Researcher: The target is an HTH luxR-type domain-containing protein from Actinomycetes.

Target sequence: MAESLSPREAEALSLVARGLTNAEIGRSLFIGETTVKTHLLRVFGKLGVSDRTAAVTTAMDRGLLNR

Starting nanobody, numbered sequentially along the chain: EVQLQASGGGLVQAGGSLRLSCAASGRTSRLSVMAWFRQAPGKEREFVTAIFLRSGSTSYTDSVKGRFTISRDNAKNTVYLEMNSLKPEDTAVYYCATGDRDSPYGLLNEKSYNYWGQGTQVTVSS

Predicted complex (target, then binder):
Amino acid sequence: MAESLSPREAEALSLVARGLTNAEIGRSLFIGETTVKTHLLRVFGKLGVSDRTAAVTTAMDRGLLNR
Amino acid sequence: EVQLQASGGGLVQAGGSLRLSCAASGRTSRLSVMAWFRQAPGKEREFVTAIFLRSGSTSYTDSVKGRFTISRDNAKNTVYLEMNSLKPEDTAVYYCATGDRDSPYGLLNEKSYNYWGQGTQVTVSS
């Protein structure tokens, strides 16, 4: 499994880490909430996790994101 | 439609510090990530660090973590790379990069970025 998130996927996850909802992420990135959900589902698959909290924790543990 | 200007390189002794700048101009409103890559002589260009412009979150390659700090000034459309505790192996041409489209490639892959600066030389003497 590729361990690297695309720039858009990592961007979405970074906003999850800030506590934003999918709707808030969509507004911040100028994309629809459904598109945010699609990005996050791809993130979950790439990281081998099943939820938002695990995704953030895993990305930080692997050094993909800081803060 | 986006132009990047990297600057701030130079010659420094090991243990020294440098600050690089990357200024973006043109159609910057859709930019979301700014990254630094570097290319040492005889080597492939490699990812160094990135900052997500809306969240402020960062990513670093392991070899620079704790020594390099990326930051942003959104008002100036500029990112900075503060490089401390420099080592001879940090010698390279440093490029800033950004993109405005979805990519099938990962964050660390240079193919994910479609706008590139000219590069600025950093030389670290021992």

Modeller: All structures and binding outcomes here are in silico predictions, not measurements.

Researcher: What does S55G do in the binder's CDR2?

Modeller: Computed binding goes down, so the starting design remains the current lead. Ser55 hydrogen-bonds to target Ser14, rests against Ser14 and Leu15, and reaches target Arg18 with a backbone hydrogen bond. Glycine yields no reliable pose, probably because it removes the hydroxyl and loosens the loop.

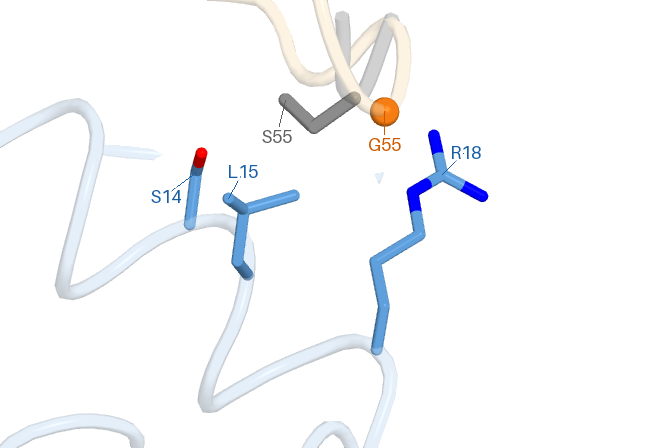
S55G near target Ser14, Leu15 and Arg18, with the old side chain gray, the new one orange and target residues blue. Throughout, dashed lines are the polar contacts of just the one model drawn; a bond that most other predictions lack is treated as absent in the text.

Researcher: And R54K in CDR2 with L107F in CDR3?

Modeller: The pair ranks better and becomes the current lead. Arg54's salt bridge to target Glu11 and hydrogen bond to the Ser28 backbone give way to Lys54 packing against target Glu11, Leu15 and Leu29. Phe107 keeps leucine's backbone hydrogen bond to target Leu5 and extends its packing from Pro7 to Leu5 and Ala10. A broader ring plausibly suits that nonpolar patch, though this trial cannot divide the credit.

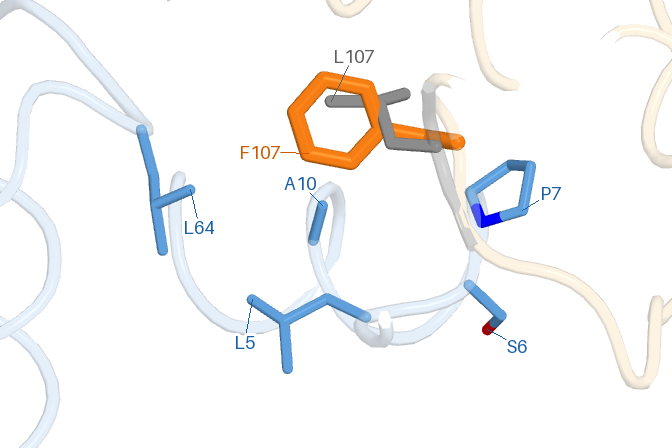
L107F beside target Leu5, Pro7 and Ala10.

Researcher: What about Y113T in CDR3?

Modeller: It ranks far worse and is dropped. Tyr113 only grazes target Pro7, yet threonine leaves no dependable pose. So light a contact doesn't explain the loss; the ring may support the loop's shape.

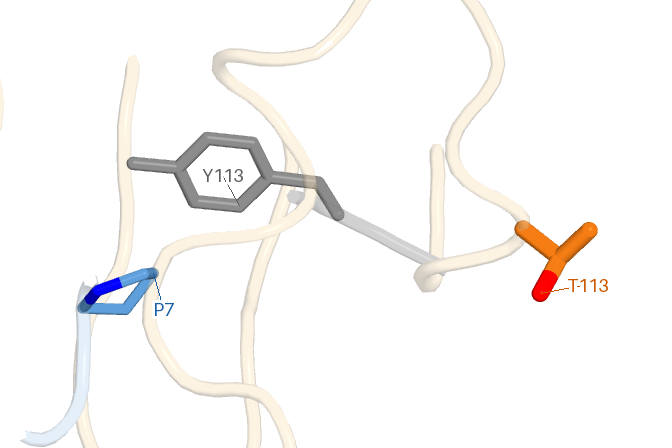
Y113T near target Pro7, overlaid on the earlier design's pose.

Researcher: How does S57F in CDR2 fare?

Modeller: Computed binding goes up sharply, making this the current lead. Ser57 offers a hydrogen bond to target Arg18, whereas Phe57 lies against target Ser14, Ala17, Arg18, Met60, Leu65, Asn66 and Arg67. The ring appears to fill a hollow between a helix and the target's tail. Binder Ser32 also gains a hydrogen bond to target Glu11, and Thr58 one to the target's Asn66 backbone, while Lys54 leaves target Leu29.

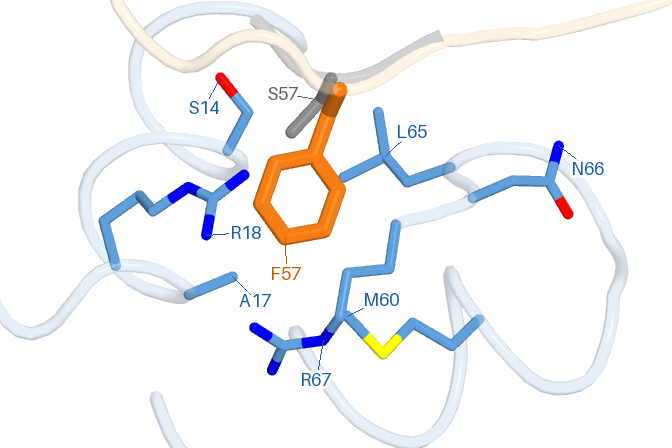
S57F among target Ser14, Ala17, Arg18, Met60 and Leu65.

Researcher: What happens with G106Y and S112W in CDR3?

Modeller: They underperform badly in silico and are set aside. Gly106 skims target Ser4 through Pro7, and Ser112 sits against Pro7. With both enlarged, the binder has no clear placement. Crowding is a reasonable guess, from either ring or both.

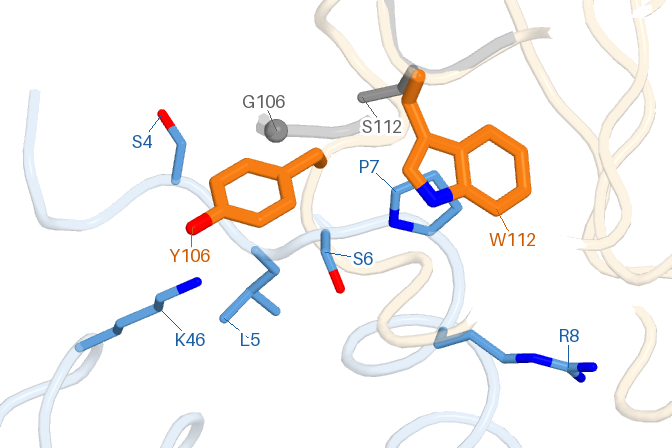
G106Y and S112W near target Ser4 through Arg8, overlaid on the earlier design's pose.

Researcher: And L53W in CDR2?

Modeller: The ranking is about level, so the current lead stands. Neither leucine nor tryptophan makes lasting contact with the target, which probably leaves the added bulk nothing to contribute. Binder Ser32 stops packing against target Glu11, at no evident cost.

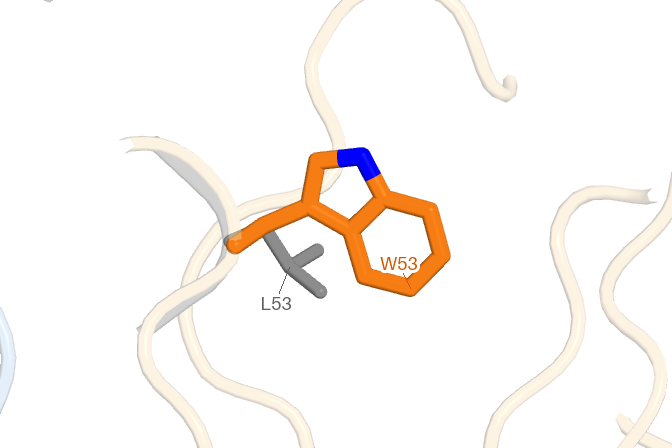
L53W, with no target residue close enough to draw.

Researcher: What does D102Q do in CDR3?

Modeller: Computed binding goes down steeply, and Asp102 stays. Its carboxylate forms a salt bridge with target Arg8, while the glutamine variant has no trustworthy pose. A neutral amide can hydrogen-bond but cannot supply the opposite charge, which likely matters here.

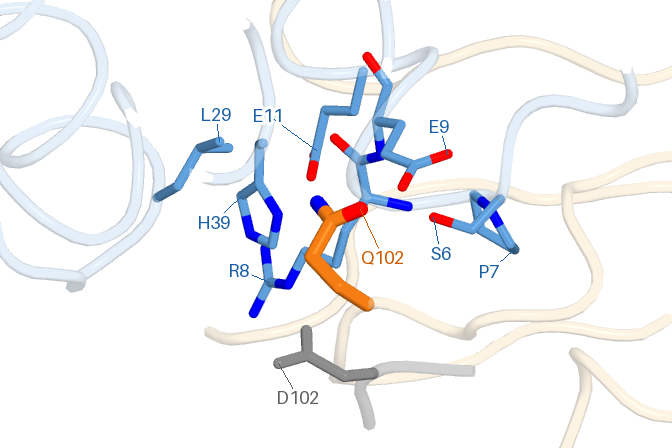
D102Q near target Arg8, overlaid on the earlier design's pose.

Researcher: How about F57Y in CDR2 with F107L in CDR3?

Modeller: This variant ranks far worse, so both phenylalanines remain. No convincing pose emerges. Tyrosine adds a hydroxyl where Phe57 nestles by target Met60 and Leu65, and leucine may surrender Phe107's packing on target Leu5 and Ala10. The starting design holds a pose with Leu107, which casts suspicion on tyrosine without isolating it.

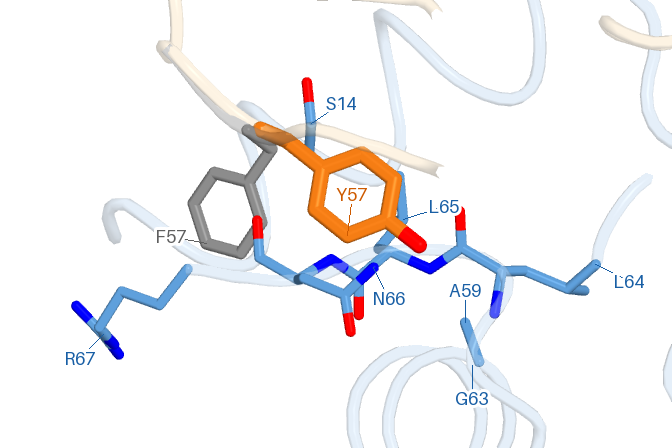
F57Y near target Ser14, Leu65 and Arg67, overlaid on the earlier design's pose.

Researcher: And F57Y with S32N in CDR1?

Modeller: That combination underperforms heavily in silico and is discarded. Ser32 hydrogen-bonds to and packs against target Glu11, but Asn32 merely brushes target Pro7, Arg8 and Glu11. Tyr57 touches the same residues as phenylalanine. The lost hydrogen bond could be responsible, as could the cost of burying tyrosine's hydroxyl.

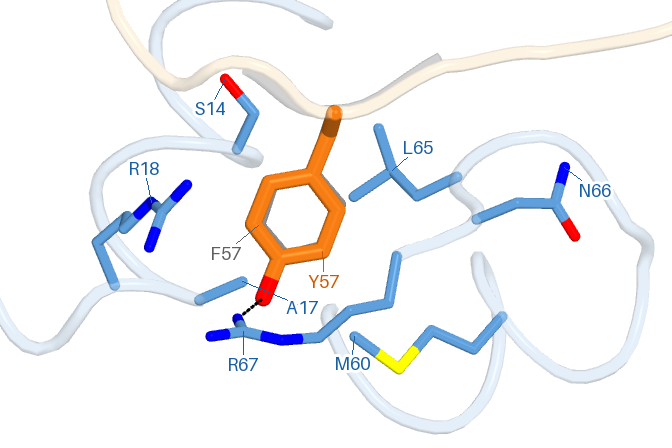
F57Y among target Ser14, Ala17, Arg18, Met60 and Leu65.

Researcher: What comes of S59D in CDR2 with F107W in CDR3?

Modeller: Computed binding goes down a long way, and neither is kept. The modelled pose becomes uncertain. Ser59 hydrogen-bonds to the backbone of target Leu64, and aspartate lacks its hydroxyl donor. Tryptophan may also be too large for Phe107's place against target Leu5, Pro7 and Ala10.

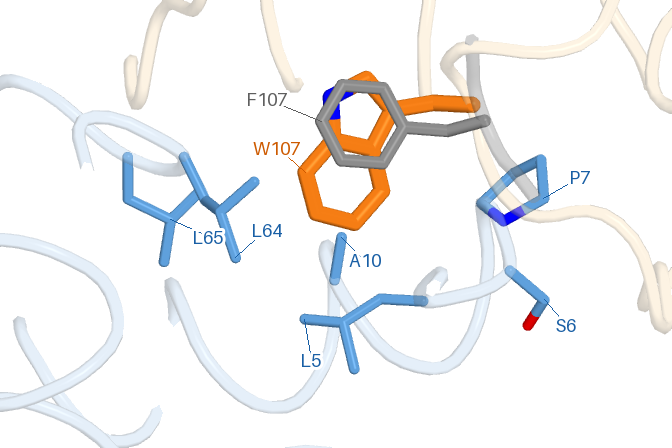
F107W near target Leu5, Pro7 and Ala10, overlaid on the earlier design's pose.

Researcher: And T58W in CDR2 with S112I in CDR3?

Modeller: They rank much worse, with no settled pose, leaving the current lead unchanged. Thr58 hydrogen-bonds to target Asn66, partly backbone to backbone, and Ser112 rests on target Pro7. Tryptophan might disturb that close pairing, or branched isoleucine might crowd the proline.

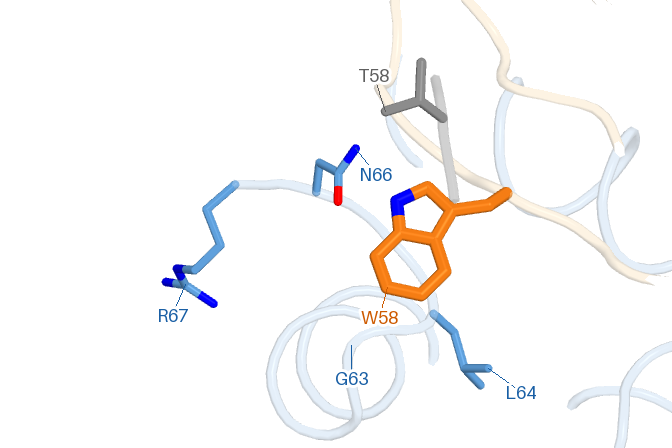
T58W near target Gly63, Leu64, Asn66 and Arg67.

Researcher: What about P104E and L108M in CDR3?

Modeller: This pair outperforms the current lead in silico and replaces it. Neither position touches the target consistently, before or after, and binder Thr58 even loses a hydrogen bond to the target's Asn66 backbone. The contacts don't explain the gain; an effect on loop shape is possible.

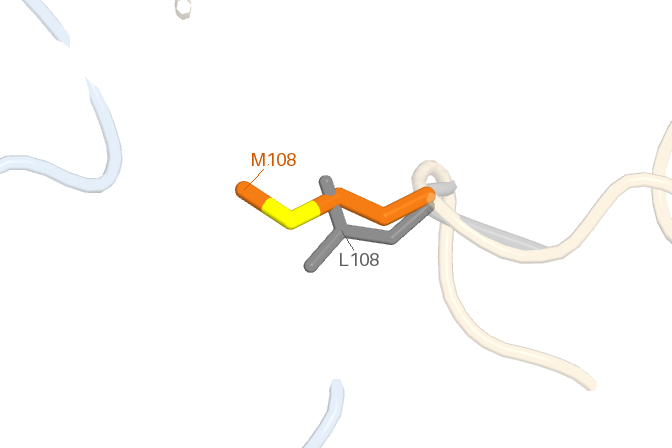
L108M, with no target residue close enough to draw.

Researcher: How does S59Y in CDR2 do?

Modeller: It ranks far worse, so Ser59 stays. Tyrosine trades the hydrogen bond to the target's Leu64 backbone for packing against Gly63 and Leu64, and binder Ser32 loses its hydrogen bond to target Glu11. Binder Lys54, Met108 and Tyr113 pick up packing on target Glu11, Glu3 and Pro7 respectively. That extra contact apparently cannot replace well-placed hydrogen bonds.

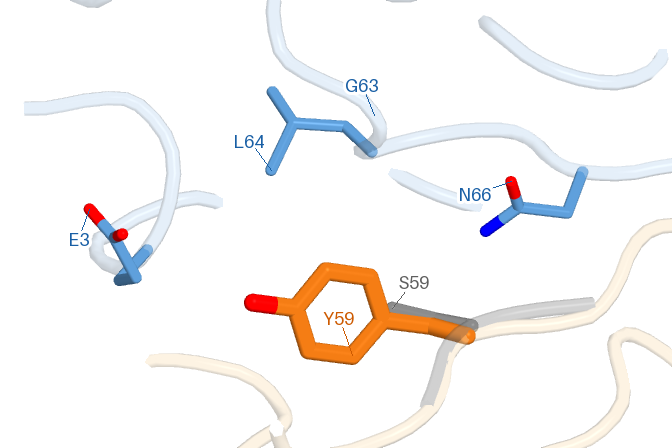
S59Y near target Glu3, Gly63, Leu64 and Asn66.

Researcher: And S32G in CDR1 with F107N in CDR3?

Modeller: Computed binding goes down greatly, and both are rejected. Glycine loses Ser32's hold on target Glu11 and just grazes Pro7. Asn107 hydrogen-bonds to target Ser4 and Leu5 but gives up the ring's nonpolar packing. The pose shifts: binder Phe52 leaves target Glu11 and picks up Leu5 and Pro7, Lys54 moves from target Leu15 to Glu11, and Arg30 parts from target Phe30. Either substitution could be unseating the binder.

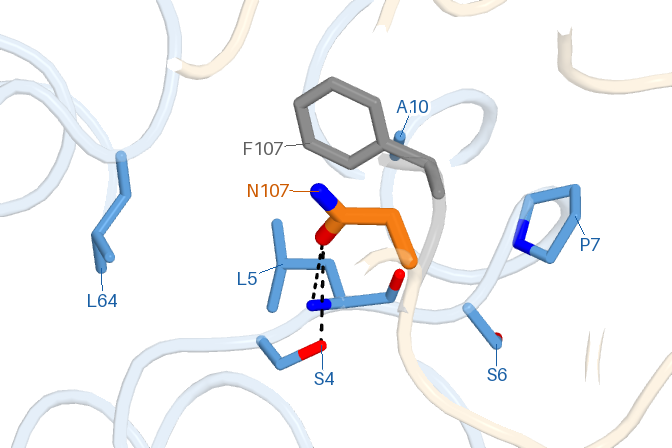
F107N beside target Ser4, Leu5, Pro7 and Ala10.

Researcher: What do S55V and F57D do in CDR2?

Modeller: In silico they underperform by a wide margin and are not adopted. No credible pose remains. Valine lacks Ser55's hydroxyl for target Ser14, and aspartate replaces Phe57's ring with a small charged group. Target Arg18 and Arg67 are nearby, but any attraction seems insufficient to offset the combined losses.

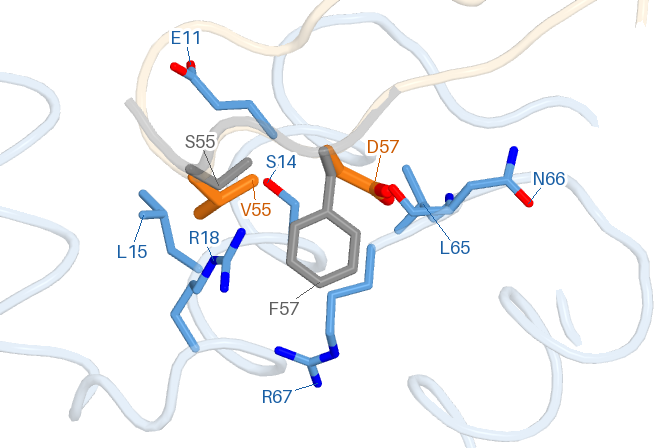
F57D and S55V near target Ser14, Leu15, Arg18 and Leu65, overlaid on the earlier design's pose.

Researcher: And K54R in CDR2?

Modeller: Computed binding holds roughly steady, and Lys54 is retained. Lysine packs against target Leu15, while arginine lies against target Ser28 and hydrogen-bonds to its backbone. Either long, positive side chain seems acceptable, which suggests that Phe107 drives the earlier gain from R54K with L107F.

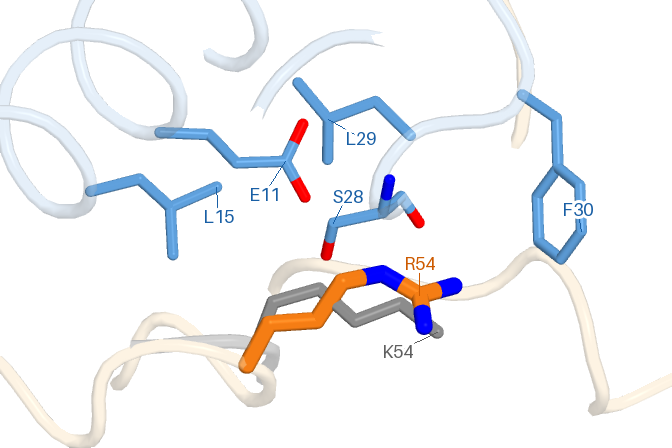
K54R near target Glu11, Leu15 and Ser28.

Researcher: What about S59Q in CDR2 with G106R in CDR3?

Modeller: The variant ranks far worse and lacks a reliable pose, so the current lead holds. Glutamine may be too long to reproduce Ser59's hydrogen bond to the target's Leu64 backbone. Arginine may not fit where Gly106 passes target Ser4 through Pro7. Their effects cannot be separated.

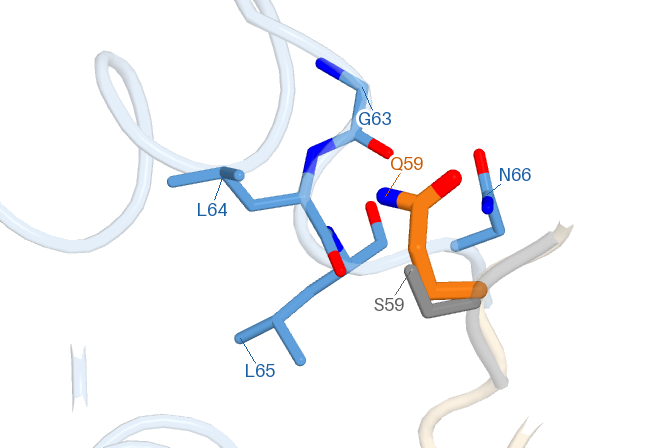
S59Q near target Gly63 through Asn66, overlaid on the earlier design's pose.

Researcher: Which design is best overall?

Modeller: The one carrying R54K, S57F, P104E, L107F and L108M. It ranks far better than the start, with a confidently predicted interface.

Its sequence: EVQLQASGGGLVQAGGSLRLSCAASGRTSRLSVMAWFRQAPGKEREFVTAIFLKSGFTSYTDSVKGRFTISRDNAKNTVYLEMNSLKPEDTAVYYCATGDRDSEYGFMNEKSYNYWGQGTQVTVSS

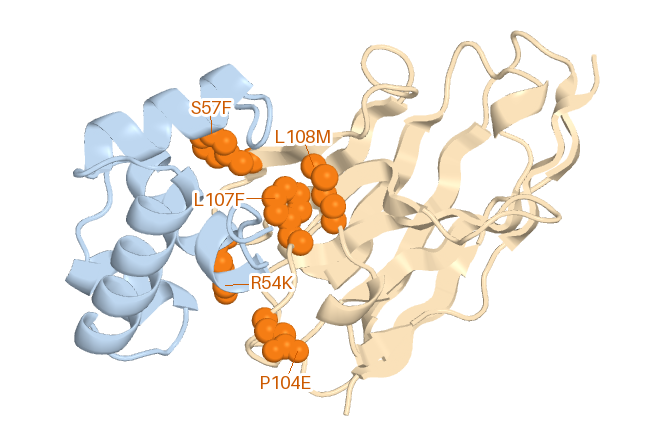
The final complex, with the target pale blue, the binder pale orange and side chains that differ from the start as orange spheres.

Researcher: What does this target want from a binder?

Modeller: The predictions favor phenylalanine at binder position 57, between target Ala17, Arg18, Met60 and Leu65, and, less directly, at 107, against target Leu5, Pro7 and Ala10. Binder Phe52 adds packing on target Ala10, Glu11 and Leu65.

Around those rings they favor small polar partners: Ser32 for target Glu11, Ser55 for target Ser14, Thr58 for target Asn66, Ser59 for the target's Leu64 backbone, and negatively charged Asp102 for target Arg8. Tyr113 is worth keeping despite its light contact, as is the Glu104 and Met108 pair. Position 54 accepts lysine or arginine, and 53 tolerates tryptophan.

They disfavor removing Ser55's side chain, neutralizing Asp102 or enlarging Ser59. Bulk at 58, 106 or 112, replacements for Ser32 and more polar residues at 57 or 107 than phenylalanine also look unfavorable, though that evidence comes mostly from paired substitutions.